Changing a nanobody against a bacterial antidote protein

The target was a bacterial plasmid maintenance system antidote protein of the XRE family.

Target sequence: MPIPRHPGRVLVEDILEPLGVTQTAFASHLGWTFARLNEITNARRGITPDSALSLSEAIPGTTPEFWMDRQRDWDLHMARPSHATGTPFPFDPEKQAEHSIRAVVERWTAPDLRKD

Starting nanobody, numbered sequentially along the chain: QVQLVESGGGLVQAGGSLRLSCAVSGRSVSDAPLGWFRQAPGKEREFVATIGANTDSPLYADSVKGRFTISRDTAKNMVFLQMNSLKIEDTALYYCAVYHFIWNKDSGTLVIYYYWGQGTQVTVSS

This is the structural model for those sequences.
Amino acid sequence: MPIPRHPGRVLVEDILEPLGVTQTAFASHLGWTFARLNEITNARRGITPDSALSLSEAIPGTTPEFWMDRQRDWDLHMARPSHATGTPFPFDPEKQAEHSIRAVVERWTAPDLRKD
Amino acid sequence: QVQLVESGGGLVQAGGSLRLSCAVSGRSVSDAPLGWFRQAPGKEREFVATIGANTDSPLYADSVKGRFTISRDTAKNMVFLQMNSLKIEDTALYYCAVYHFIWNKDSGTLVIYYYWGQGTQVTVSS
């Protein structure tokens, strides 16, 4: 898996530079200040849902979901190195034997939805 | 198969005007982003103007903003570039294109694919 890039870097490197569109021209087109766009392109500001809508409207072929996915991947990438591993919640249907009668037919280890 | 045929180029004096046309077949001009690009001798091909599939909100290169206007005619399936106040620096081969962005998950990059026309020459003299 490639290292995710900040969505502002994707915007500059994969769209604006290949098309030869300056950040000044693009900010003007969006109705944004240059500073707002520049903070995004320098990876100092994230893409909000409103920004994702605006970007997808300006750049046909991208979607708000595309921009939000880039932001999600970046945010998780930046969080992982310092994140302490959590303890799974101790779902133990057998510890409440007297209370587990209702679980007889439908009882099964949660199908590893969170552990896989 | 997408095909694009440009026309309307020619020789014009500085300060003059030209209107370029692009006939598109194999795809509706309302279904994909379209643009004009140009290439001067010895230079890289550069962006001039684009218009989106879902909006009439065009985007221009700084060097042409205020002088050039991109438009489309969905009934005729055509794209146009109105060029006013032409400068010697506007001399180039002008291409119409349809383009698409595709996200490549394996490389983590957004890739642009183009379908190009043959181009129409614009020559601006002093």

Every structure and binding effect described here was predicted by computation rather than measured.

The first candidate combined F101W, T109D and L110V in the binder's CDR3 loop. Phe101 had rested against target Ile15 and Ile59, while Thr109 grazed Arg5 and Asp14. Leu110 had contacted target Asp14, Ile15 and Phe66, with a backbone hydrogen bond to Asp14. The swaps were predicted to diminish binding greatly. No reliable pose emerged, and no single swap could be blamed.

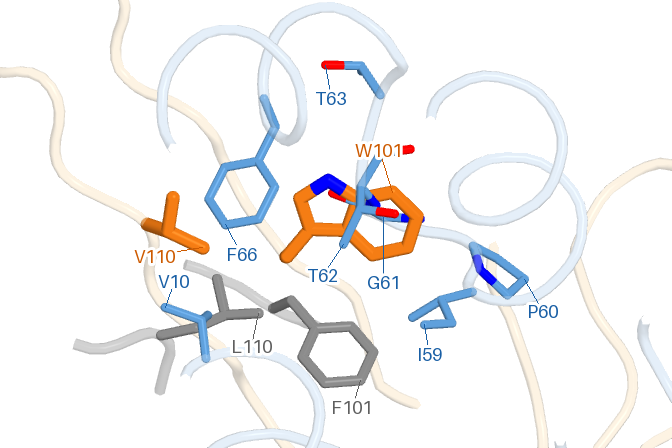
F101W and L110V overlaid on the earlier pose near target Val10, Ile59 and Phe66, with old side chains gray, new ones orange and target residues blue. These views use one predicted model apiece and draw its polar contacts as dashes; the description keeps to bonds found in a majority of the models.

Next came Y114F in CDR3, where the tyrosine had brushed target Pro18 and Leu19. The modelled interaction got stronger, making this the baseline. Phe114 only grazed Leu19, so contacts explained little, though shedding a hydroxyl may have suited this nonpolar spot.

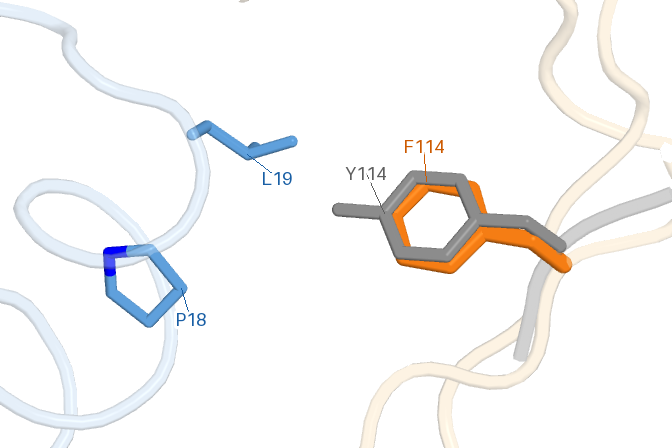
Y114F beside target Pro18 and Leu19.

F101I replaced the ring that now lay against target Ile15, Ile59 and Gly61. The calculation disfavored it, and the baseline stood. Ile101 reached only Ile15, and although binder Leu110 gained target Val10 and Thr62, binder Pro58 lost its backbone hydrogen bond to target His29. The smaller, branched side chain probably could not span the hydrophobic patch.

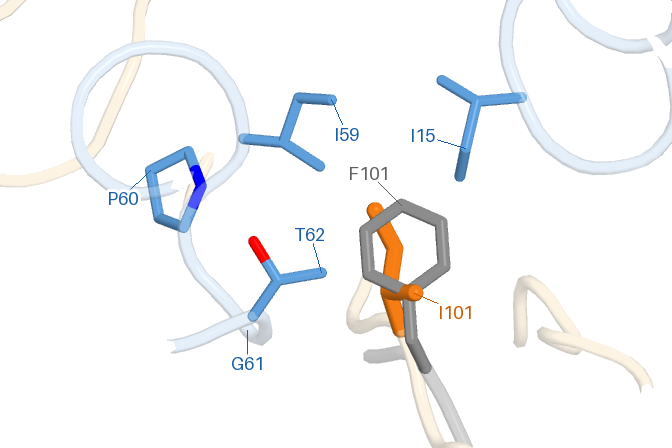
F101I among target Ile15, Ile59 and Gly61.

Another candidate joined L34M in CDR1 with W103P and D106Y in CDR3. Leu34 had no steady target contact, Trp103 leaned on target Phe66 and Arg70, and Asp106 skimmed Pro2. The predicted effect was strongly negative, and the set was dropped. Without a dependable pose, the cause remained open.

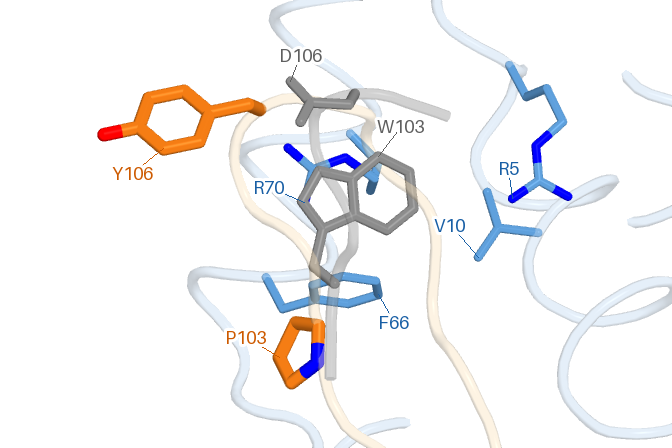
W103P and D106Y with target Arg5, Phe66 and Arg70.

In CDR2, S57N changed a serine that had just reached target His29. It was predicted to boost binding and joined the baseline. Asn57 settled against His29, and the longer side chain apparently made up for the loss of the hydrogen bond from binder Pro58 to that histidine.

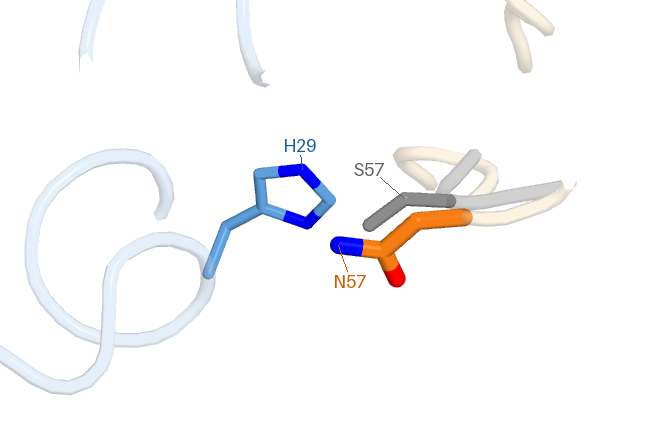
S57N next to target His29.

K105N and L110I were then paired in CDR3. Lys105 had grazed target Pro2, while Leu110 sat against Asp14, Ile15 and Phe66. The modelled interaction got much weaker, so the baseline stayed. No trustworthy pose was found to show why.

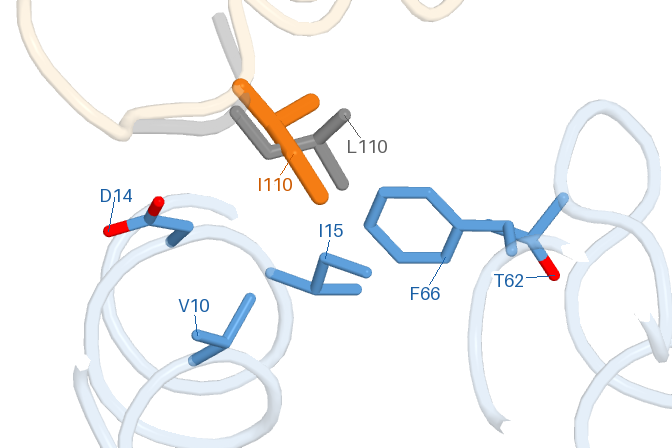
L110I among target Val10, Asp14, Ile15 and Phe66.

The following candidate carried T55N in CDR2 with F101T and L110Y. Thr55 had lightly touched target Glu57, while Phe101 and Leu110 both contacted Ile15 and other nonpolar residues. The calculation heavily disfavored the trio, which was discarded. Its pose was uncertain, but putting hydroxyl-bearing side chains at both hydrophobic positions may have been costly.

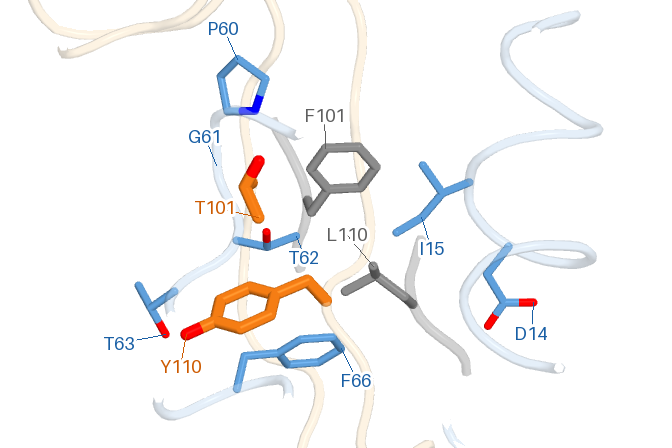
L110Y and F101T overlaid on the earlier pose near target Asp14, Ile15 and Phe66.

D106Y was tried alone, replacing the aspartate that skimmed target Pro2. It was predicted to weaken binding sharply and was not kept. Tyr106 made the same faint contact, so the interface offered no explanation. This swap might nevertheless have been enough to sink the earlier set containing it.

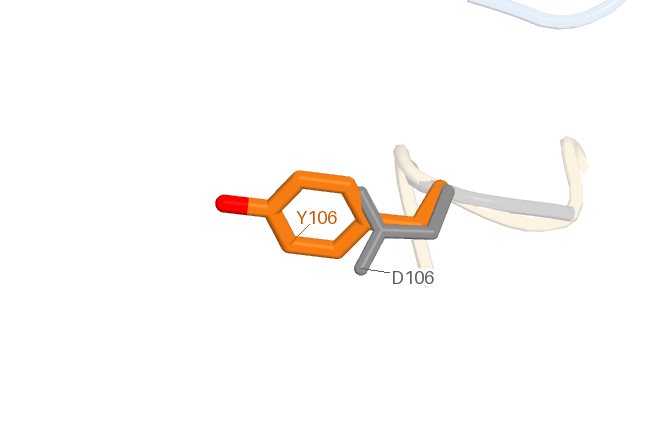
D106Y, with no target residue close enough to be drawn.

K105N and L110I returned alongside P33N in CDR1, where the proline had rested on target Pro60. This time the predicted effect was positive, and all three entered the baseline. Asn33 hydrogen-bonded to the Pro60 backbone, Ile110 added target Val10 to the leucine's contacts, and Asn105 still only grazed Pro2. Binder Tyr99 also met target Leu19, and Pro58 regained its bond to His29. Since the pair had fared badly on the same baseline, P33N made the difference in this combination, perhaps because asparagine can donate a hydrogen bond and proline cannot.

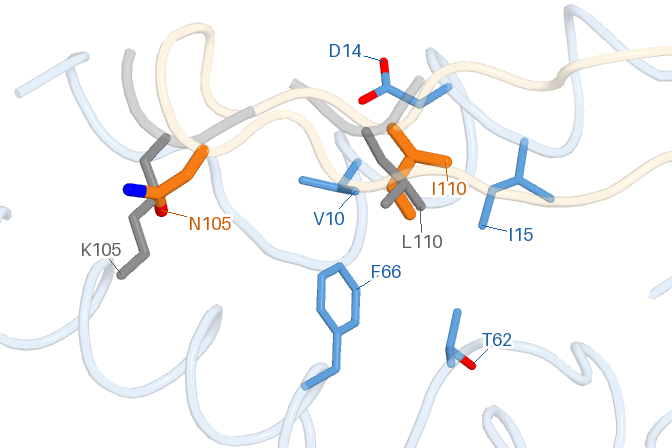
L110I and K105N with target Val10, Asp14, Ile15 and Phe66.

Y99W and W103Y exchanged aromatic residues in CDR3, where Tyr99 contacted target Leu19 and Trp103 contacted Phe66 and Arg70. Predicted binding diminished greatly, leaving the baseline unchanged. Trp99 kept Leu19, while Tyr103 left Arg70 and lay against Gly61, Thr62 and Phe66. The hydrogen bonds from binder Asn33 and Pro58 disappeared, suggesting a shifted fit that either swap could have caused.

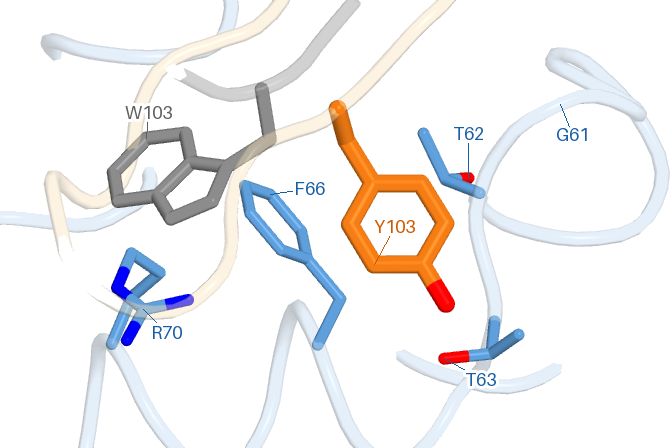
W103Y near target Gly61, Thr62, Phe66 and Arg70.

I112Y altered a CDR3 residue nestled against target Ile15, Pro18 and Leu19. The calculation strongly disfavored it, and isoleucine was retained. No convincing pose remained, plausibly because tyrosine was too large or polar for that hydrophobic site.

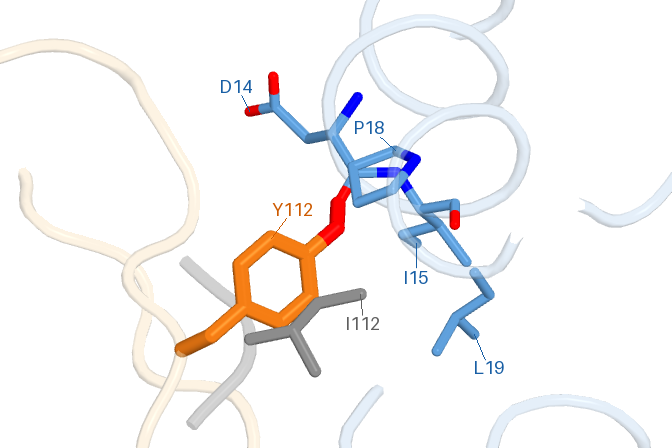
I112Y beside target Ile15, Pro18 and Leu19.

W103P then appeared by itself, removing the ring that lay on target Phe66 and Arg70. It was predicted to strengthen binding and was carried forward. Pro103 sat against Gly61, Thr62 and Phe66, and binder Asn105 now hydrogen-bonded to target Asp69 and Arg70, although the bonds from Asn33 and Pro58 were lost. Tyr103 had touched the same residues as Pro103, so the benefit more likely came from a compact, rigid residue reshaping the loop and bringing Asn105 into reach.

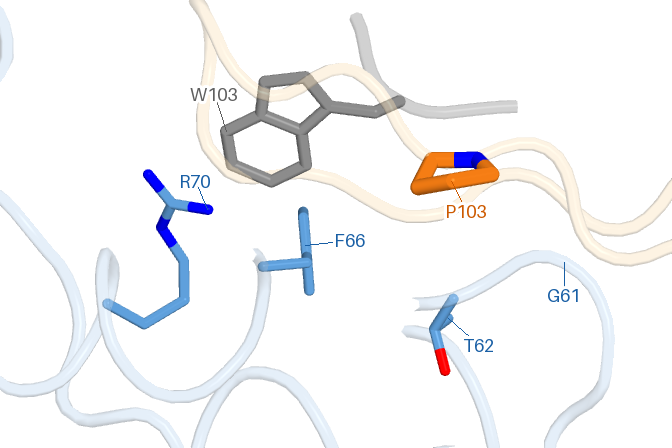
W103P near target Gly61, Thr62, Phe66 and Arg70.

N57D, P103Y and I110P came together. Asn57 had contacted target His29, and Pro103 the surface around Gly61. Ile110 lay among Val10, Ile15, Thr62, Phe66 and Trp67, with its backbone bonded to Asp14. The modelled interaction became far weaker, and the baseline held. No pose was reliable. Proline lacks a backbone NH and might have broken the Asp14 bond, but the other swaps could also have contributed.

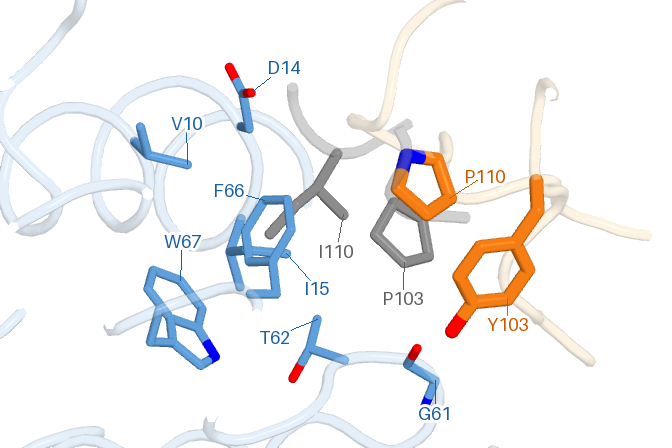
I110P and P103Y overlaid on the earlier pose near target Asp14, Ile15, Thr62 and Phe66.

G52A and A53P changed neighbors in CDR2. Gly52 had no lasting target contact, while Ala53 touched target Pro60. The calculation favored the pair, which became part of the baseline. Both new residues rested on Pro60, though binder Ile112 lost target Ile15. Added nonpolar surface and a stiffer loop may have helped, but neither swap was tested alone.

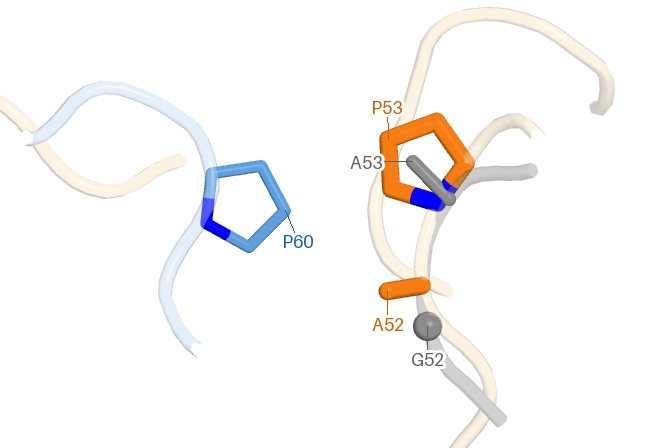
A53P and G52A beside target Pro60.

A further candidate combined F101Y, P103M and G108S in CDR3. Phe101 now spanned target Ile15, Leu19, Ile59 and Pro60, Pro103 lay near Phe66, and the Gly108 backbone hydrogen-bonded to Arg5. The predicted effect was markedly negative, and none was kept. With no credible pose, an ill-placed hydroxyl and a disturbed loop shape were both possible causes.

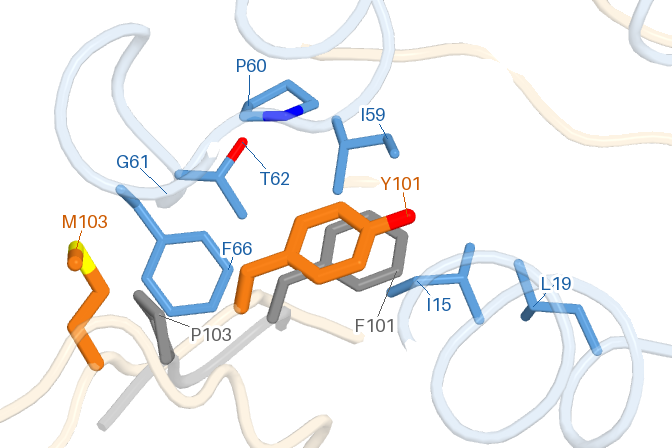
F101Y and P103M overlaid on the earlier pose near target Ile15, Ile59, Pro60 and Phe66.

L59V shortened a CDR2 side chain that touched target Val21, Phe26 and His29. It was predicted to diminish binding, so leucine stayed. Val59 kept only His29, probably lacking the reach for the others. Binder Asn57 gained a hydrogen bond to His29, but Ala52 lost target Pro60 and framework Lys65 lost its bond to Ser28.

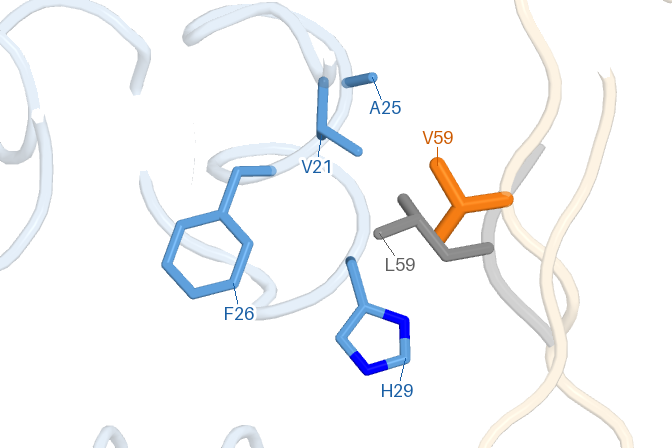
L59V near target Val21, Phe26 and His29.

The best design carried P33N, G52A, A53P, S57N, W103P, K105N, L110I and Y114F. Its modelled interface was confident, and it was predicted to bind far more strongly than the starting nanobody.

Final sequence: QVQLVESGGGLVQAGGSLRLSCAVSGRSVSDANLGWFRQAPGKEREFVATIAPNTDNPLYADSVKGRFTISRDTAKNMVFLQMNSLKIEDTALYYCAVYHFIPNNDSGTIVIYFYWGQGTQVTVSS

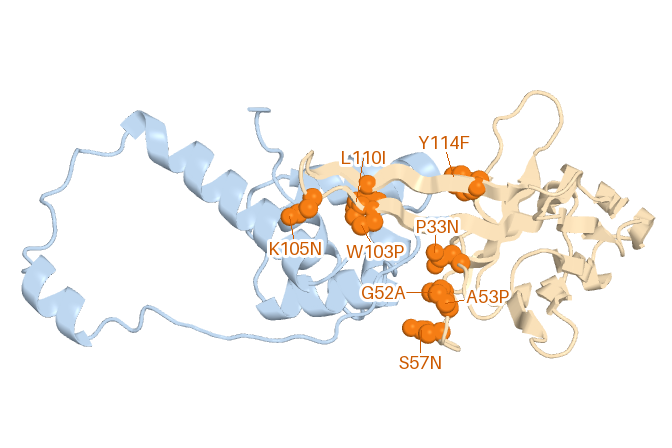
The final complex, with the target pale blue, the binder pale orange and side chains that differ from the start as orange spheres.

The predictions favored a binder that covered this target's hydrophobic surface with well-fitted side chains. Phenylalanine at binder position 101 bridged target Ile15, Leu19, Ile59 and Pro60, while isoleucine at 110 fitted among Val10, Ile15, Phe66 and Trp67. Binder Phe37, Tyr99, Ile112 and Phe114 surrounded target Leu19, and Phe47 and the long side chain of Leu59 covered Val21. Compact residues were favored at 52 and 53, against target Pro60, and proline at 103, beside Phe66.

Polar contacts completed the interface. Binder Asn57 met target His29, Lys65 bonded to Ser28, Asn105 bonded to Asp69 and Arg70, and the backbones of Gly108 and Ile110 held Arg5 and Asp14. Asn33 helped when introduced, although its hydrogen bond did not persist.

The calculations argued against shrinking Phe101 or Leu59 and against tyrosine at 106 or 112. They also warned against dismissing a swap for the company it kept, since W103P, K105N and L110I each appeared in a disfavored candidate before being favored in another setting.